Side-chain edits in a minibinder against a bacterial NYN domain-containing protein

Target sequence: MATLWIIDAYNFIRQSRRFSELEAHDGPRGRRAALEWLGKFTAKTGERVSVVFDAYSGLHDKMLEERYRGLTVFSSRGGYTADEEIIAMVKQNRERAVVISSDRAILEAAIKAGASILKSDEFERELAKILQEEPSDKGDEEIQARARRRRTKGRAFQPPKEKKKALALLRKYQ

Starting binder, 81 residues: MSKEEVIEEMIELAKRAAESKDKEERAKLAKEIYRVLKNKFREVEGDEDRFRVFELIVKIAQGDESALRRLLELLEELAKQ

Folding the sequences together gives this model.
């Protein structure tokens, strides 16, 4: 019955100016910084957060998981993408699931499977408000997020109903 | 089982993986190290070190050979604590 936030990890990192810059410089550092920041959200709100990384190239036959900073961090099974694992998690959680990604195919599949959705940049902005971070980088982040969305070109897929529920769930902490 | 015994079990598995030339055997050994991590290493180390071991296990399963050496270095460091 509790909400489960399911984060497409690399999409979230790459859509974030701050974490994408750290990842480009030092991949493990960028991932750690993103997880640390998401951990602040779980610590403040008690929300259940799963973060899904891609391990498609591996030979392991099970999704691997570990706890970190109050999160559950998953690596996909060998031969499976993070997308495929996220959709499987949505099917188990249905309306309790909220998927965080800016990948249109993932968002469409998540909605079809019954989840709410929110784009990665929108989620980051809402979390910054919850964590009471300074907005001095807000203009730069919005510009970078808009440019990044334009680079992937295609219509923004944002069904208002499924997004509205995700936003309402976050805004109760503000 | 003591912290040192758990770490030594993981070191032994990692050494066997480092000696293997078979990617499938290395992935299987990575999964064995993962089971030790989940079943025996809990509550032994801080969240950070446990997660670093986990990340290296995943990389080993993906065929990253340098991750084996890095895992051995980390485990040997942890054993000294």

The site on the target combined a loop from D54 to M63, strand residues L64 to Y68, V73 and S75, the loop residues R69 and G70, and a helical patch of P28, R31, R32 and L35. The binder faced it with its second and third helices. All structures and binding effects described here were computed rather than measured. Each round edited the baseline, the best design up to that point, and was judged against it.

1. L37I+F51L yielded a binder predicted to grip the target far less firmly than the baseline. Binder F51, in helix 3, had packed against target R32, L35, E66, Y68 and V73, whereas L37, in helix 2, had no stable contact. The variant could not be placed with confidence. Leucine probably filled this broad pocket less well than a phenyl ring, although L37I may also have disturbed the binder's own packing.

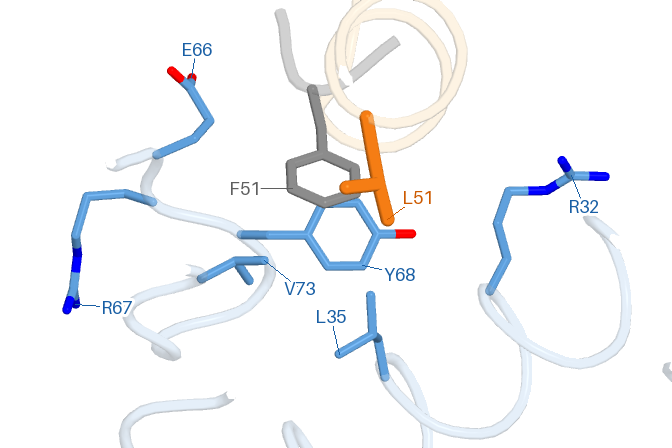
F51L is shown among target R32, L35, E66, Y68 and V73, with the old side chain gray, the new one orange and target residues blue. Throughout, dashed lines are the polar contacts of just the one model drawn; only those that persist from model to model count as bonds in the text.

2. According to the prediction, D47L+A61L made the binder much worse at holding the target. In helix 3, D47 had hydrogen-bonded to the backbone of target R69, while A61 had lain against target H60 and formed a backbone-to-backbone hydrogen bond with target L59. No reliable pose emerged. A leucine side chain cannot replace aspartate's hydrogen bond, but either edit could have caused the decline.

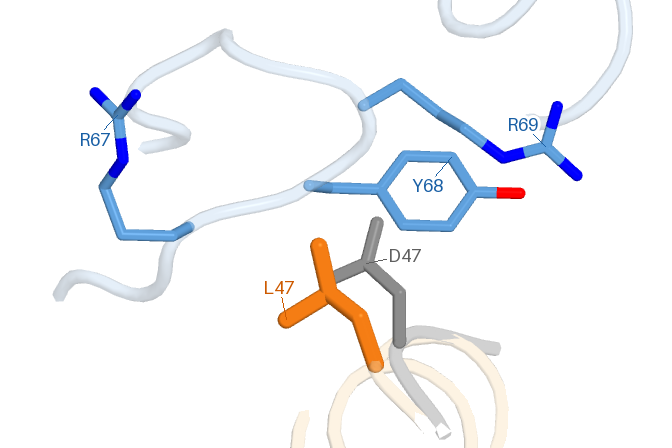
D47L is shown near target R67, Y68 and R69, with the variant laid onto the earlier design's pose.

3. Predicted affinity following F51Y+Q62H turned out far lower, and the binding geometry was uncertain. Tyrosine added a hydroxyl to the ring that had occupied the pocket by target L35 and V73, where a polar group may have been costly to bury. Histidine replaced Q62, a flexible helix 3 residue that had packed against target A55 and G58 and hydrogen-bonded to S57. The two effects could not be separated.

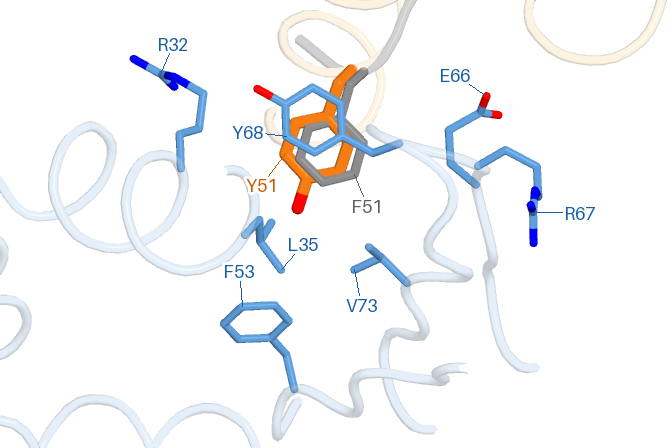
F51Y is shown with target R32, L35, F53, E66, Y68 and V73.

4. A61V gave a binder expected to grip much less firmly. The valine only grazed target L59 and L64, without alanine's backbone bond to L59 or its packing on H60. Neighboring binder Q62 also lost its bond to target S57 and its contact with G58. In this sequence context, the branched side chain apparently unsettled the fit to the target loop.

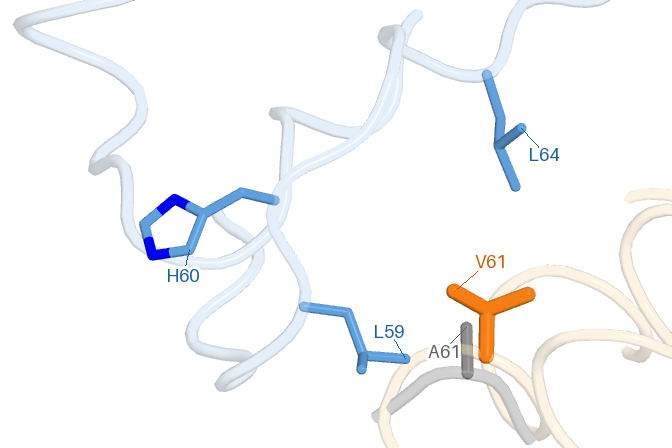
A61V is shown beside target L59, H60 and L64.

5. D47Y+A61N was predicted to leave the binder far worse at holding the target, with no dependable pose. Tyrosine replaced the carboxylate that had bonded to the backbone of target R69 with a bulky neutral ring, and asparagine put a polar amide where alanine had met target H60. As in round 2, both ends of the helix 3 contact surface changed together, so neither edit could be singled out.

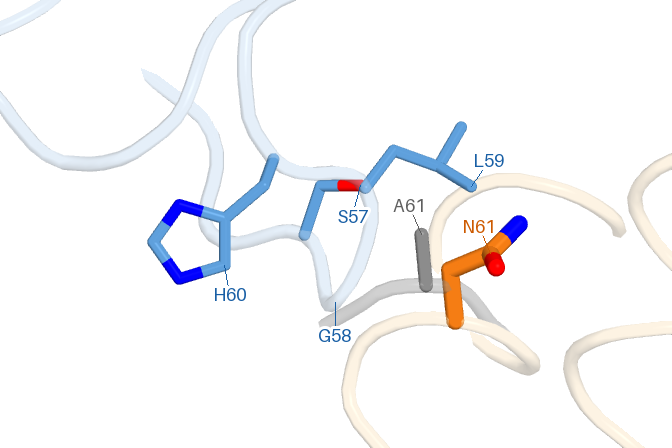
A61N is shown beside the target loop from S57 to H60.

6. Computed affinity after E24Y+V58H was far lower. Binder E24, in helix 2, had only brushed target L59, while V58, in helix 3, had packed against target S75. The variant's placement was unresolved. A larger, polar histidine may have fitted poorly in valine's space, though a contribution from E24Y could not be excluded.

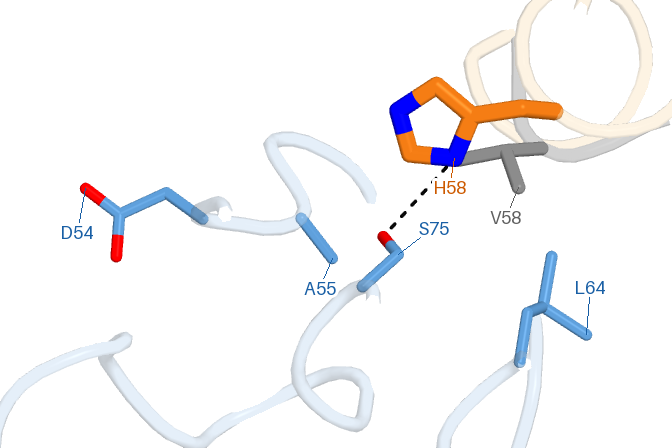
V58H is shown with target D54, A55, L64 and S75.

7. R50V+F51M produced a binder with a much weaker predicted grip and no trustworthy pose. Binder R50, in helix 3, had packed against target E66 and formed a salt bridge with it, a pairing unavailable to valine. Methionine kept position 51 hydrophobic but exchanged a flat, rigid ring for a flexible chain. Either loss could plausibly have loosened the hold on the target strand.

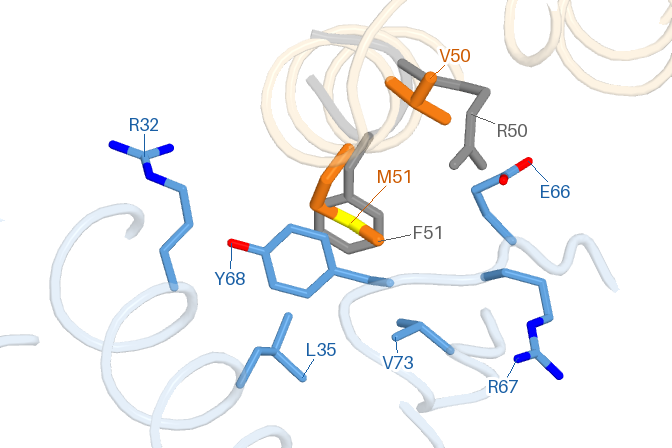
F51M and R50V are shown with target R32, L35, E66, Y68 and V73.

8. In the prediction, K23Y made the binder far worse at holding the target. Both lysine and tyrosine at this helix 2 position made only glancing contact with target L59. Farther along the helix, binder K38 lost its hydrogen bond to the backbone of target E65. The local contacts did not explain so large a decline.

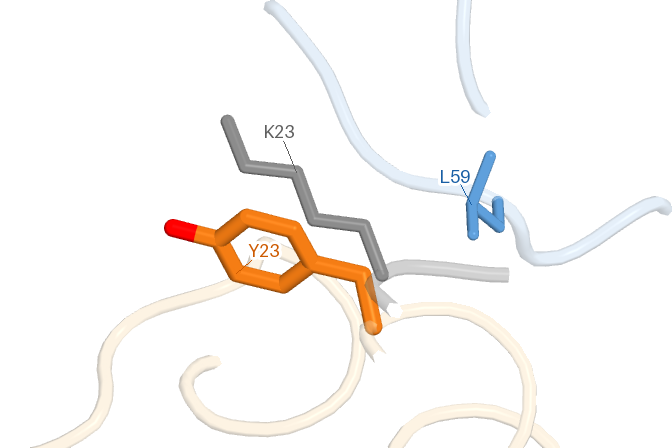
K23Y is shown next to target L59.

9. Modelled affinity following R50Y came out far lower. The arginine had both rested on target E66 and paired with its charge, whereas the tyrosine variant had no well-defined pose. Since this edit stood alone, it suggested that the starting design depended on a long, positive side chain here, or could not accommodate a ring.

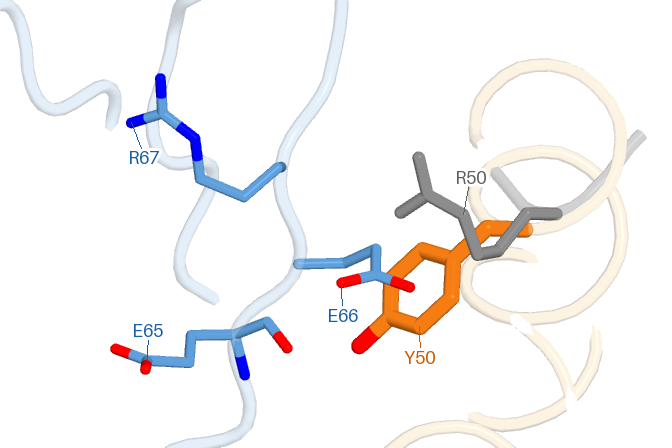
R50Y is shown near target E65, E66 and R67, with the variant laid onto the earlier design's pose.

10. Y34E+K38Y yielded a binder computed to grip far less firmly. Both helix 2 residues had hydrogen-bonded to the backbone of target E65; Y34 had also packed against target L64, and K38 had formed a salt bridge with target E66. The complex could not be modelled reliably. Together the edits removed a positive charge and added a negative one near an acidic strand, a likely mismatch.

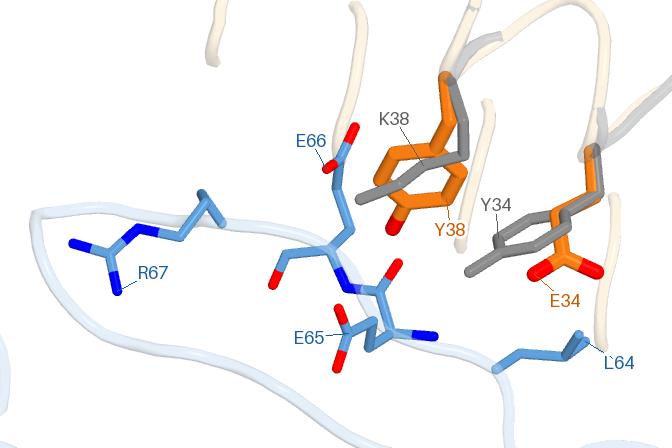
K38Y and Y34E are shown along target L64 to R67, with the variant laid onto the earlier design's pose.

11. According to the prediction, K59L left the binder much worse at holding the target. Binder K59, in helix 3, had sat close to the like charge of target R31. Leucine removed that apparent repulsion but scarcely reached R31. Meanwhile, binder A61 lost its backbone bond to target L59, and Q62 lost its contacts with target S57 and G58. The weakened loop contacts may have outweighed any electrostatic relief.

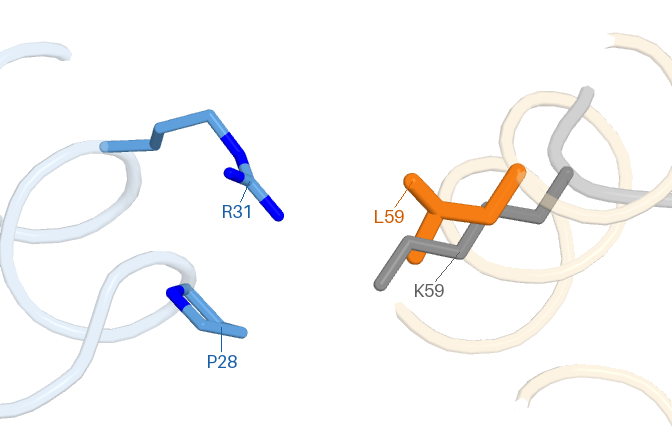
K59L is shown with target P28 and R31.

12. Expected affinity following E48L+R50T was far lower, and no pose could be assigned with confidence. Binder E48, in helix 3, had formed salt bridges with target R32 and R69 and had packed against and hydrogen-bonded to Y68, although it lay near the like charge of target E36. R50 had paired with target E66. Neutral replacements could sustain none of these salt bridges, which probably accounted for the result.

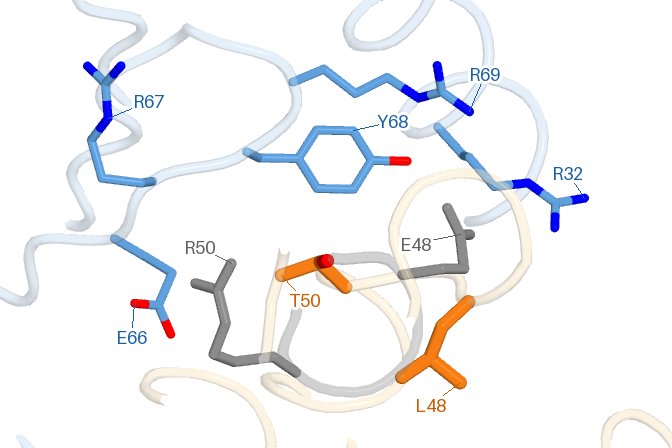
E48L and R50T are shown with target R32, E66, Y68 and R69.

13. K31M gave a binder predicted to grip the target more firmly. Binder K31, in helix 2, had formed a salt bridge with target D61. Methionine gave this up and packed against target H60, K62 and L64. An exposed salt bridge often contributes little because water competes for both charges, so burying a flexible nonpolar chain between loop and strand was plausibly worth more. The edit was carried into the baseline.

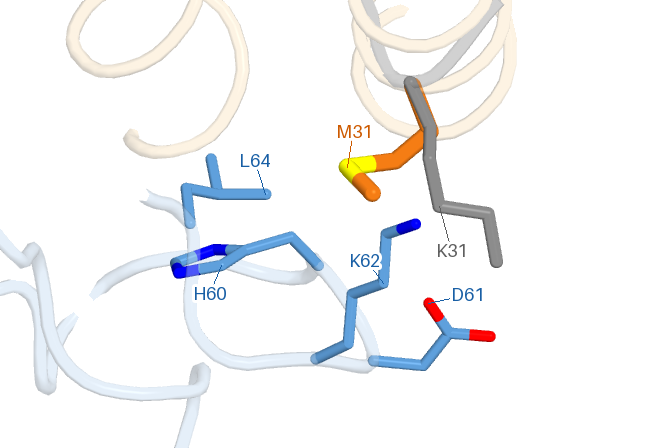
K31M is shown with target H60, D61, K62 and L64.

14. D47E+A61V was predicted to make the binder better at holding the target. In the K31M baseline, D47 had only skimmed target Y68. The longer glutamate packed against Y68 and formed both a salt bridge with target R69 and a hydrogen bond to its backbone, while binder E48 ceased to pack on Y68. Unlike in round 4, V61 preserved the backbone bond to target L59 and the contact with H60, so valine's effect appeared to depend on context. The extra reach of E47 was a plausible source of the gain, but neither edit was tested alone on this baseline. Both were retained.

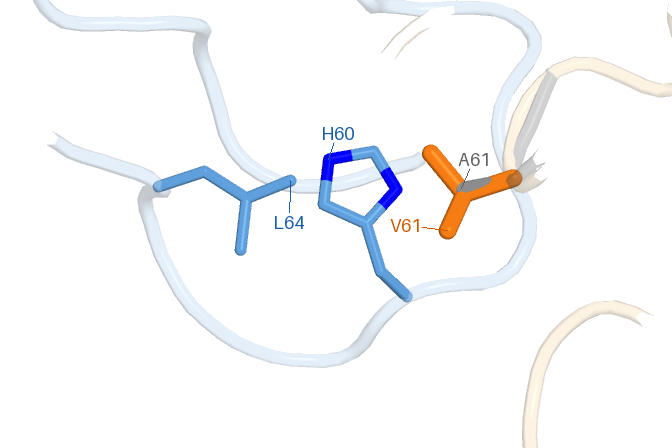
A61V is shown beside target H60 and L64.

15. Computed affinity following K23R+E24R turned out essentially unchanged. In helix 2, R23 packed against target L59, as K23 by then did, and added a hydrogen bond to the backbone of target S57. R24, like E24, hardly met L59. Binder R35 came close to the like charge of target K62, perhaps offsetting the new bond. The baseline was kept.

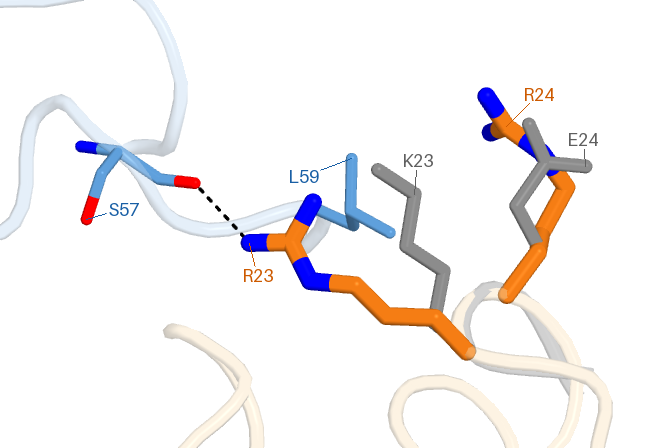
K23R and E24R are shown with target S57 and L59.

16. R42W+F51K yielded a binder expected to grip far less firmly, with no credible pose. Binder R42, in helix 2, had only lightly touched target E66 and R67. Lysine at position 51 would bring a positive charge into the pocket lined by target L35 and V73, beside target R32. This seemed the likelier cause, though the bulky tryptophan was not tested separately.

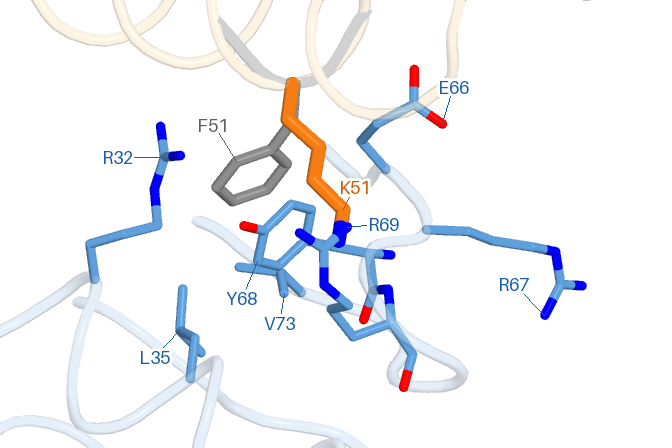
F51K is shown with target R32, L35, E66, Y68 and V73, with the variant laid onto the earlier design's pose.

The best design overall was that of round 14, carrying K31M+D47E+A61V. Its interface was modelled with confidence, and it was predicted to bind far better than the starting design.

Final binder: MSKEEVIEEMIELAKRAAESKDKEERAKLAMEIYRVLKNKFREVEGEEDRFRVFELIVKIVQGDESALRRLLELLEELAKQ

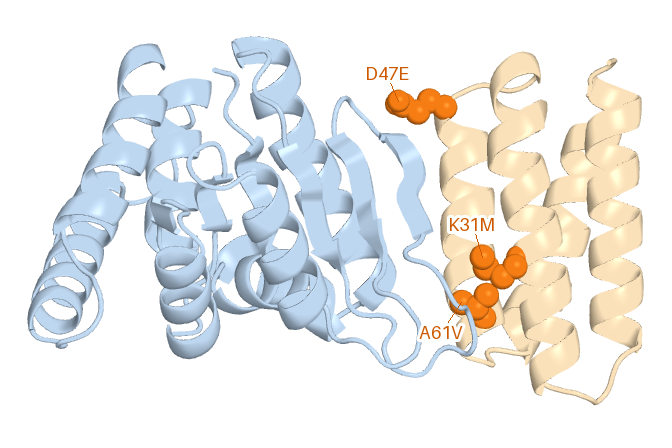
The whole final complex is shown with the target pale blue, the binder pale orange and the side chains that differ from the start as orange spheres.

The predictions favored a nonpolar center flanked by matched charges. Binder F51 filled the pocket formed by target R32, L35, E66, Y68 and V73, and every variant replacing it fared far worse, although each carried a second edit. The aromatic Y34 and F54 covered the strand around target L64, the compact V58 met S75, and methionine was preferred to lysine at binder position 31. Acidic side chains at binder positions 47, 48 and 55 suited target R32 and R69, while K38 complemented target E66. Arginine was the safer choice at position 50, although its pairing with E66 was not a steady feature of the final model.

At the target loop, the predictions favored keeping the backbone bond from binder position 61 to target L59, with alanine or, alongside M31 and E47, valine, and keeping Q62 against target S57 and G58. They weighed against removing the matched charges, placing tyrosine at binder position 23 or 50, and exchanging binder K59 for leucine despite the like charge beside it.